# Side-chain replacements in a minibinder for a Lactobacillales GP-PDE domain-containing protein

Target sequence: MVQIYAHRGSKGTHPENTLPAFSEAVRVGADGIELDVHLSKDGQVIVIHDETVDRTTNGKGLVREKTLEELKKLNAGSWFSKDFPAAKIPALKEVLSLLLQKNYRGTLMIEIKTDKYEYEGIEAQVSELMTKNEWPFRHAYCSFNLRSLERLSVIEPEAQLDLLMSDSMKKLDLAKTLPFIEGLHPKATWAFAHPQEIQEFPKRIRLWTVNTTEELERGLKEPVDALITDFPERAWYVKQLMKK

Starting binder: SDDDDVDRNELGEDEDERDRRVLENGETPEEREEPKEILQILLRGNERIMASMTREERKAYVDRVYRNDREKLKFHFGDLHEDFFKQLYALIN

The two are predicted to dock like this:
Amino acid sequence: MVQIYAHRGSKGTHPENTLPAFSEAVRVGADGIELDVHLSKDGQVIVIHDETVDRTTNGKGLVREKTLEELKKLNAGSWFSKDFPAAKIPALKEVLSLLLQKNYRGTLMIEIKTDKYEYEGIEAQVSELMTKNEWPFRHAYCSFNLRSLERLSVIEPEAQLDLLMSDSMKKLDLAKTLPFIEGLHPKATWAFAHPQEIQEFPKRIRLWTVNTTEELERGLKEPVDALITDFPERAWYVKQLMKK
Amino acid sequence: SDDDDVDRNELGEDEDERDRRVLENGETPEEREEPKEILQILLRGNERIMASMTREERKAYVDRVYRNDREKLKFHFGDLHEDFFKQLYALIN
């Protein structure tokens, strides 16, 4: 049965990568929650998509040049809506605490954002946070960066490691043969244009980003494992309607 | 009724296109990785999984995983695929 993953939480209805967006994803019953991590100047694991704070906060500049304390002073909600005046950039620790508190039992899909900056030690730090406690939810890692996935395969040998792909046949072919890769996350528009490749792929597939009702209906019919969506409640509703 | 999303990027980009453009120089993450480094990642991964196997199991594993992929790796990596397969088969022994 195709699963529903909330992209940066319920990003379409709440400010992305914030506690409100994650809380909403849990409320809706998402099968998975996806988020993005970077390191701060003082080595904390920060949940945010961009390398800078500019788009999703009232601040400016690189995440890696700010301490956790400085990042926590920023407003991460008002850019999205006046309804979220208290939203903050979370540390990963805060998200883990929220998910525990909300009794989340799905999968936490953690995107390691090492494409522009390597963030020395981020893979080990994230793995420590995920493995030092027995969380009641599962976790997995994804990245566009094969080096990060390889590092994690050594650091956490049992980890689920997924390769992100836009439209590269090279990445698709590599994912088939990379022994530490559990699955491939191709861009949905590419996948919809290449149904034979999706049908023949020997590992797990999760599509990003599947948002419109039409795309969700299409994606739910594909031989894929999950749809990653900004609208997990919409996706759930579409899925219920299609069960008959 | 249609809702206008006035918060969308005026340049016509959405979040999916921004994810694809993660690298400011126009490269995707896939374009930054050196072909030789990619093949070494593949060799190290195979070496680790084969470390717990017998020689017979290693041969069966390599045959199963790479049965139809030699031409695909040749297409993507050109002459580098030959050295890759030489090293891969050496791991069997």

None of these binders has been made or assayed, so all structures and outcomes are predictions.

## N46H

Binder Asn46, in helix 2, only grazes target Thr177 and Pro179. Histidine here is predicted to be advantageous. The binder shifts and His46 rests against Pro179, where a flat ring probably covers the proline better than an amide does. This design becomes the parent sequence, on which the next is built and against which it is judged.

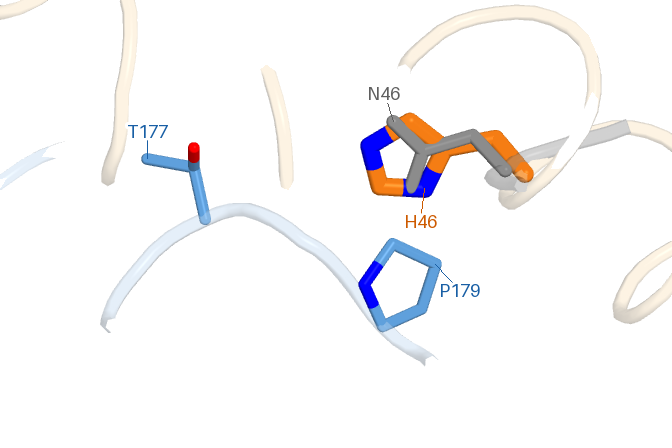
N46H, with the old side chain in gray, the new one in orange, and target Thr177 and Pro179 in blue. Here and below, any dashes link polar atoms that lie close in one sampled model; the text goes by what most predictions agree on, which may be fewer bonds.

## D14Y

Binder Asp14, in a loop, forms a salt bridge with target Arg8 and touches His49. Tyrosine is predicted to be tolerated, and the parent sequence stays. In the shifted pose Tyr14 has no lasting partner, which suggests that the salt bridge contributes little.

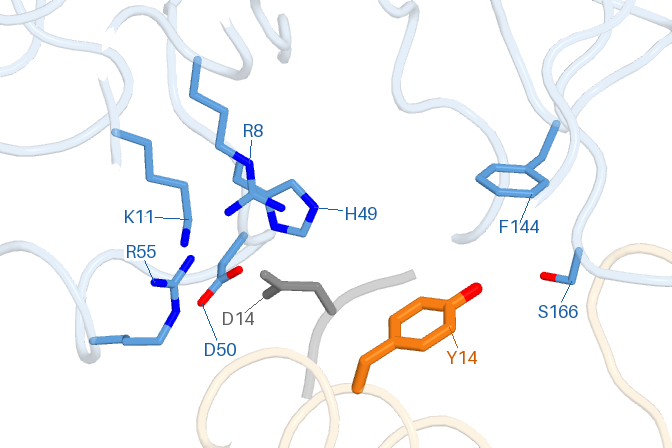
D14Y, with target residues including Arg8 and His49.

## R21T

Arg21, in binder helix 1, makes no consistent contact. By the model, threonine leaves the design about as likely to bind, and it is not kept. The binder moves and Thr21 meets target Lys116, apparently to little effect.

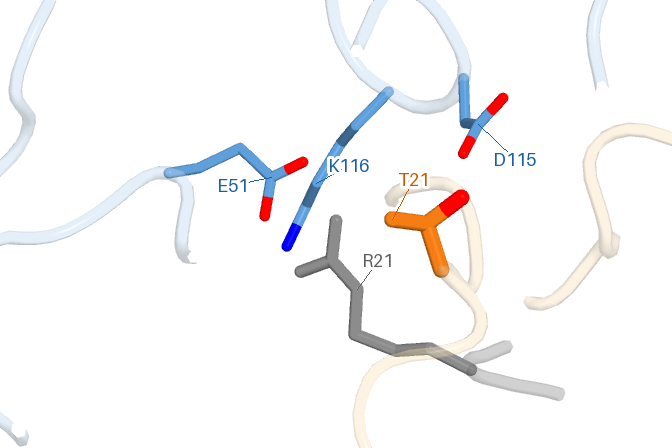
R21T near target Glu51, Asp115 and Lys116, with the old binder overlaid on the new pose.

## D16G and P35D

Binder Asp16, in helix 1, brushes target Ser166 and Trp208, while Pro35 in binder helix 2 has no regular partner. Replacing both makes binding more likely in the model, and both enter the parent sequence.

The Gly16 backbone hydrogen-bonds to target Asp167, perhaps because losing an acidic side chain allows a closer approach, and Asp35 pairs with target Lys170. The pose also shifts, bringing binder Asp4 to target Arg8 and Arg55, and binder Asp5 to target His7. Neither replacement can be credited alone.

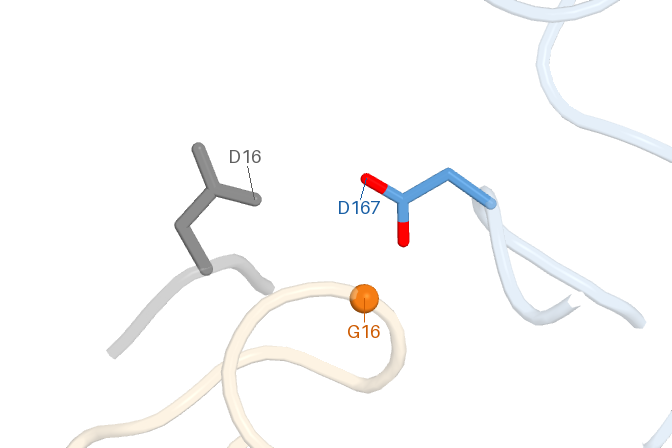
D16G beside target Asp167, with the old binder overlaid on the new pose.

## L42S and F77K

Leu42 in binder helix 2 lies against target Thr177 and Leu178, and Phe77 in binder helix 3 against target Lys170 and Leu174. This pair of replacements is predicted to be severely damaging and is discarded. Ser42 scarcely reaches Leu178, and Lys77 holds no contact. Lost hydrophobic packing is the likely cause, though each position's share is unknown.

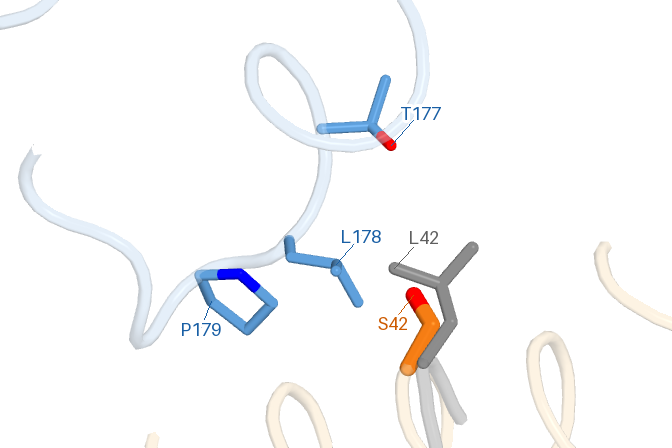
L42S, with target Thr177, Leu178 and Pro179.

## K72L

Binder Lys72, in helix 3, leans on target Asp173. The prediction for leucine is neutral, so lysine remains. Leu72 touches both Asp173 and target Thr177, implying that a positive charge is dispensable here.

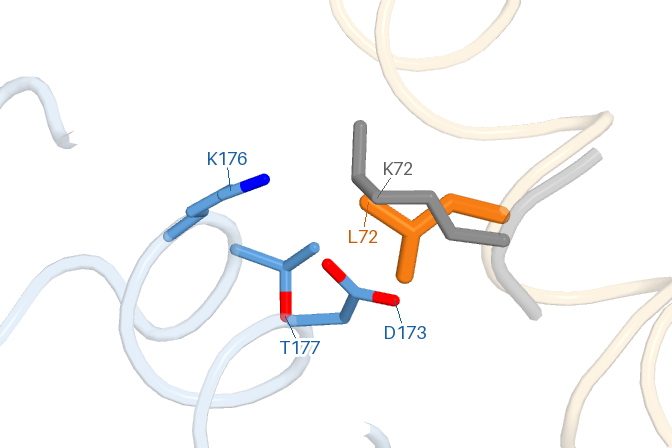
K72L, with target Asp173, Lys176 and Thr177.

## F77E

This design changes only binder Phe77, the ring that covers target Lys170 and Leu174. By the model it is far less likely to bind, and phenylalanine stays. Glu77 finds no stable partner, the pose shifts, and binder Asp5 loses its bonds to target His7 and Arg8. Even with a lysine nearby, a carboxylate seems a poor substitute for a broad nonpolar surface.

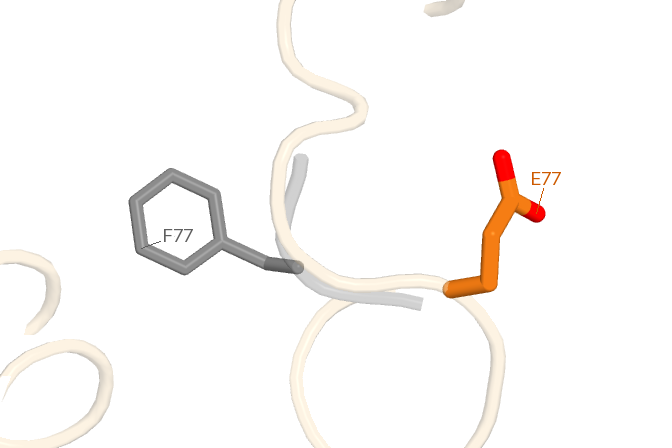
F77E, with the old binder overlaid on the new pose and no target residue near enough to draw.

## D5E and R48Y

Binder loop residue Asp5 hydrogen-bonds to target His7 and His49, pairs with Arg8 and touches Trp208. Arg48, in binder helix 2, hydrogen-bonds to target Ser153. Together the replacements are predicted to be highly damaging, and neither is retained.

In the altered pose, Glu5 only skims target Arg8, and Tyr48 only skims target Pro157. Glutamate keeps the charge but adds a carbon, which may spoil a precise hydrogen-bond geometry. The lost arginine could equally be responsible.

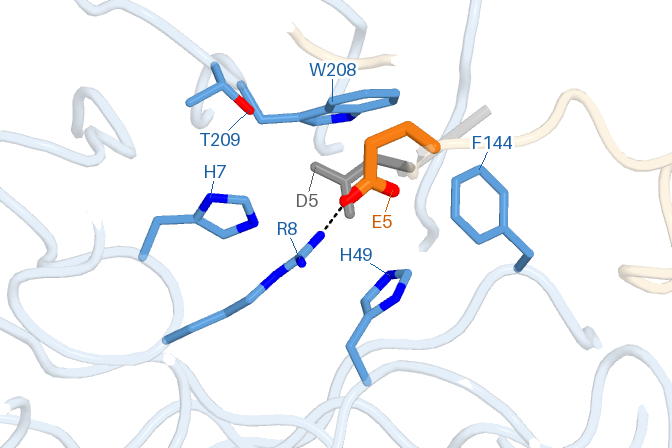
D5E, with target residues including His7, Arg8, His49 and Trp208.

## D4I and I38M

Binder Asp4 forms salt bridges with target Arg8 and Arg55, and Ile38 in binder helix 2 sits against target Leu146 and Leu174. The model rates this design less likely to bind, so it is dropped. Ile4 trades the salt bridges for contact with target His49, while Met38 meets the leucines only lightly. Either lost charge pairing or looser packing could explain the result.

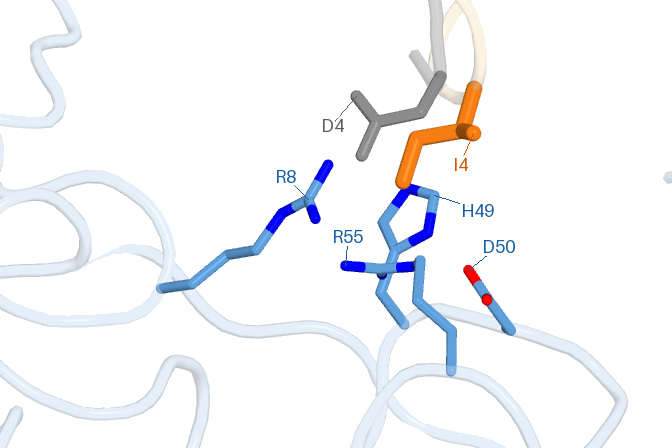
D4I, with target Arg8, His49, Asp50 and Arg55.

## D7P and D14T

Binder loop residues Asp7 and Asp14 lie near target Asp115 and Asp167, respectively. Their joint replacement is predicted to be advantageous and is carried forward. Pro7 nestles against target Phe144, and Thr14 hydrogen-bonds to Asp167. Each exchanges a like-charge encounter for a compatible contact, a plausible source of the gain, although their effects are not separated.

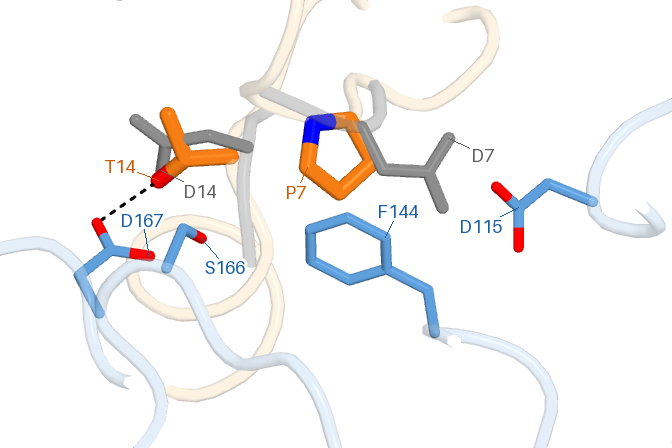
D7P and D14T, with target Asp115, Phe144, Ser166 and Asp167.

## I41N and R44G

In binder helix 2, Ile41 fits among target Leu146, Arg147, Glu150 and Phe180, and binder Arg44 forms a salt bridge with that glutamate. The replacements are predicted to be damaging, and the parent sequence stands. Asn41 retains only Glu150, and Gly44 has no partner. The cost probably reflects lost packing, the lost salt bridge or both, and glycine may also loosen the helix.

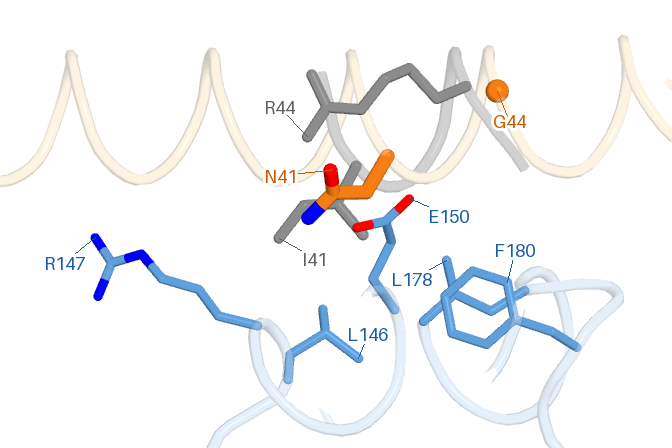
I41N and R44G, with target residues including Leu146, Glu150 and Phe180.

## D35I and D69S

Binder Asp35 pairs with target Lys170, and Asp69 in binder helix 3 touches target Thr177. Modelled binding is about as likely after both replacements, and neither is adopted. Ser69 keeps its contact. Ile35 does not, but binder Asp19 takes over the salt bridge to Lys170, which may compensate.

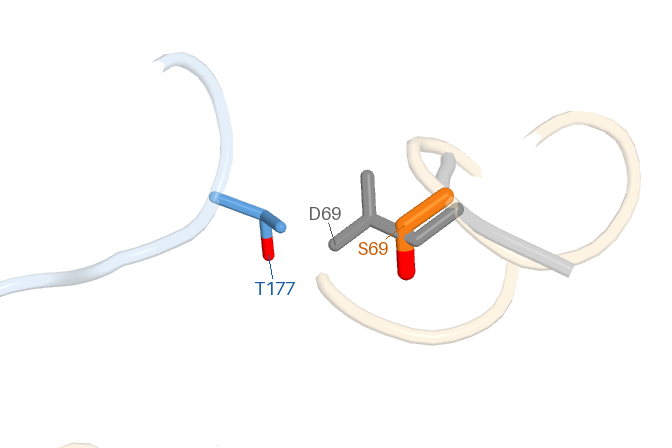
D69S beside target Thr177.

## S1G

At the binder's N-terminus, Ser1 lightly touches target Lys11. Glycine is predicted to be tolerated but is not kept. Even that faint contact disappears, so it presumably matters little.

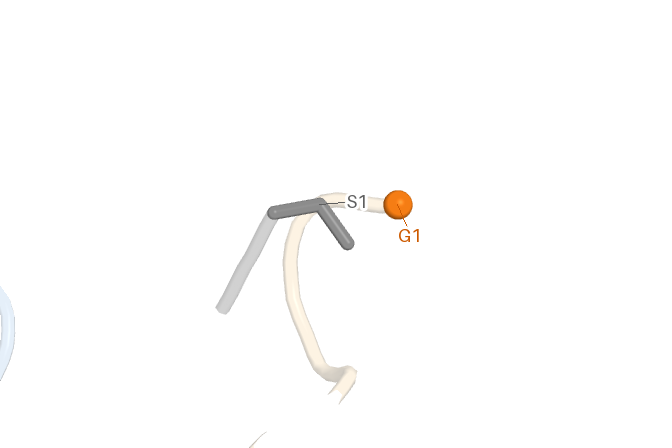
S1G, with no target residue near enough to draw.

## E17H and F77Q

Glu17 in binder helix 1 just reaches target Asp167, while binder Phe77 covers target Lys170 and Leu174. This design is less likely to bind, by the model, and is set aside. His17 remains marginal, Gln77 makes no lasting contact, and binder His76 loses its hydrogen bond to target Asp173. Given F77E, the missing ring is the likelier cause, though this pair does not isolate it.

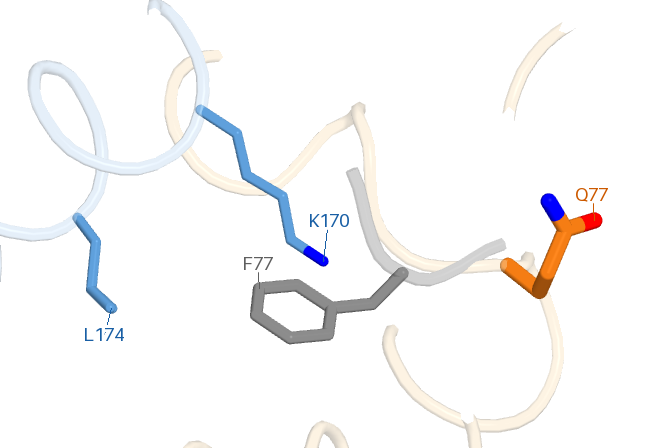
F77Q, with target Lys170 and Leu174.

## K72E

This replacement reverses the charge of binder Lys72, which touches target Asp173. The predicted effect is negligible, leaving the parent sequence unchanged. Glu72 sits by the like-charged Asp173 but forms a salt bridge with target Lys176, and the two effects may cancel.

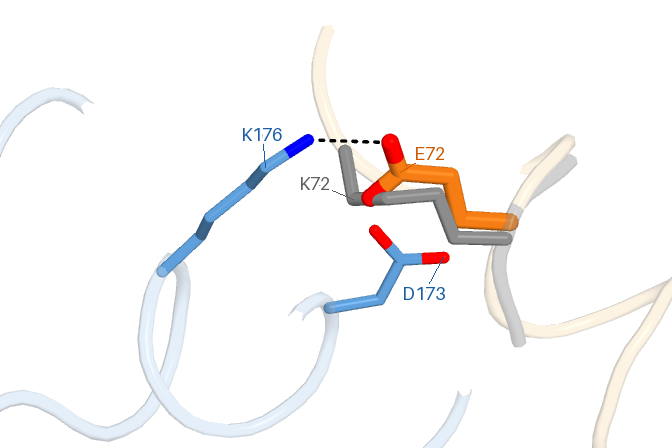
K72E, with target Asp173 and Lys176.

## D4A and K72F

Binder Asp4 engages target Arg8, Arg55 and His49, close to the target's acidic Glu16 and Asp50. Binder Lys72 rests on target Asp173. The replacements are predicted to be tolerated, and are not retained.

Ala4 loses its contacts, while Phe72 touches target Asp173 and Thr177. Repulsion from the nearby acids may offset the salt bridges of Asp4. This hints that the earlier D4I and I38M result owes more to Met38, or to the bulk of Ile4, than to lost charge.

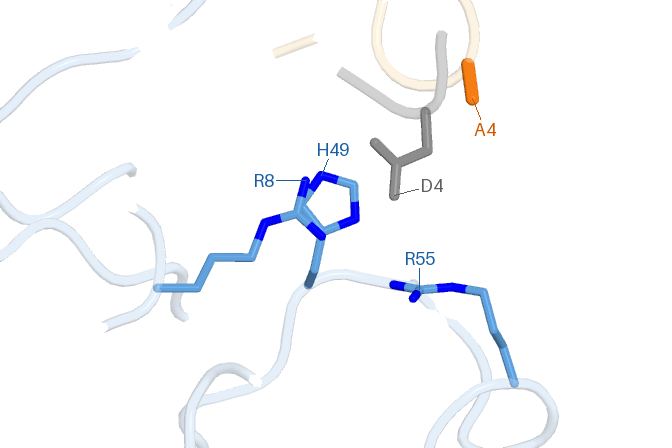
D4A, with target Arg8, His49 and Arg55.

## G45A and K72I

Gly45 in binder helix 2 grazes target Pro179 and Phe180, and binder Lys72 contacts target Asp173. The model finds this design about as likely to bind as the parent sequence, which stays. Ala45 settles against both rings and Ile72 adds target Thr177. The contacts do not explain why this extra packing brings no gain.

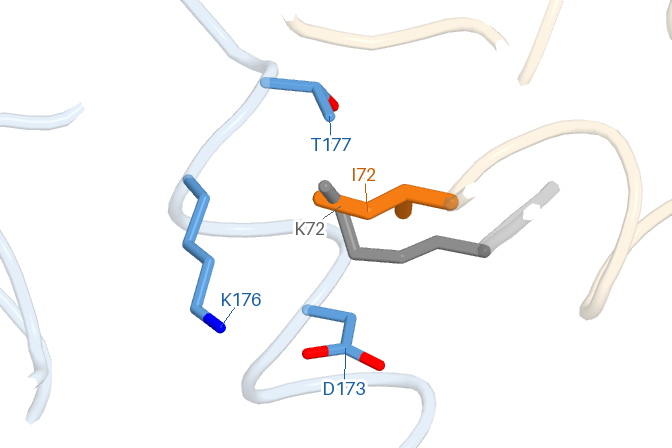
K72I, with target Asp173, Lys176 and Thr177.

## V6A

Binder loop residue Val6 lies on target Lys187 and Trp208. Shortening it to alanine is predicted to be tolerated, and valine is kept. Ala6 only brushes those residues and binder Asp4 loses its salt bridge to target Arg55, suggesting that these contacts are secondary.

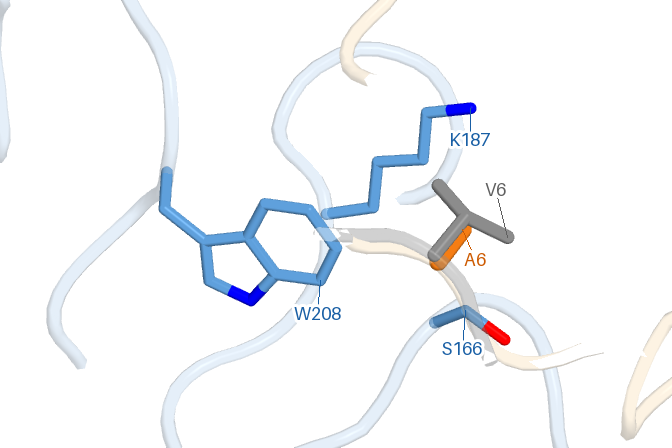
V6A, with target Ser166, Lys187 and Trp208.

## The final design and what the target wants

The best design carries D7P, D14T, D16G, P35D and N46H. By the model, it is far more likely to bind than the starting binder, and its interface is predicted with confidence.

Final binder: SDDDDVPRNELGETEGERDRRVLENGETPEEREEDKEILQILLRGHERIMASMTREERKAYVDRVYRNDREKLKFHFGDLHEDFFKQLYALIN

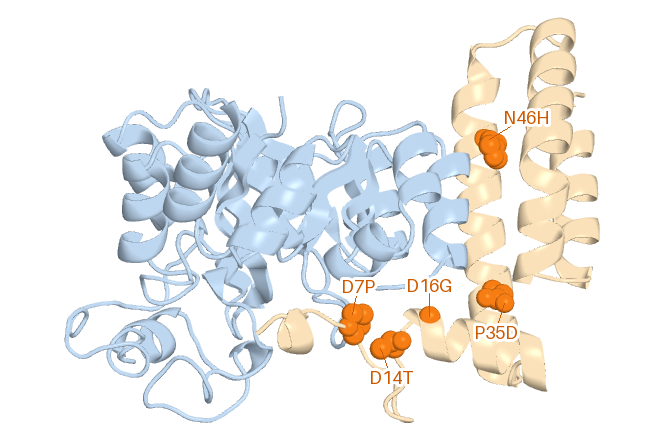
The final complex, with the target in pale blue, the binder in pale orange and side chains that differ from the start as orange spheres.

The predictions most clearly favor a large nonpolar side chain at binder position 77, against target Lys170 and Leu174. Every design with a charged or polar residue in place of this phenylalanine fares worse. They also favor hydrophobic Ile38, Ile41 and Leu42 along binder helix 2, facing target Leu146, Leu174, Leu178 and Phe180, although that evidence comes from paired replacements. The same caution applies to binder Arg44 and Arg48, which reach target Glu150 and Ser153, and to the short acid Asp5, which meets target His7, Arg8 and His49.

Around this core, the predictions favor binder His46 on target Pro179 and, judging from pairs, uncharged residues at binder positions 7, 14 and 16, near target Asp115 and Asp167. Binder position 72 accepts either charge or a hydrophobic group. What they disfavor is placing acids beside those two target aspartates, or polar replacements over the target's leucine-rich patch.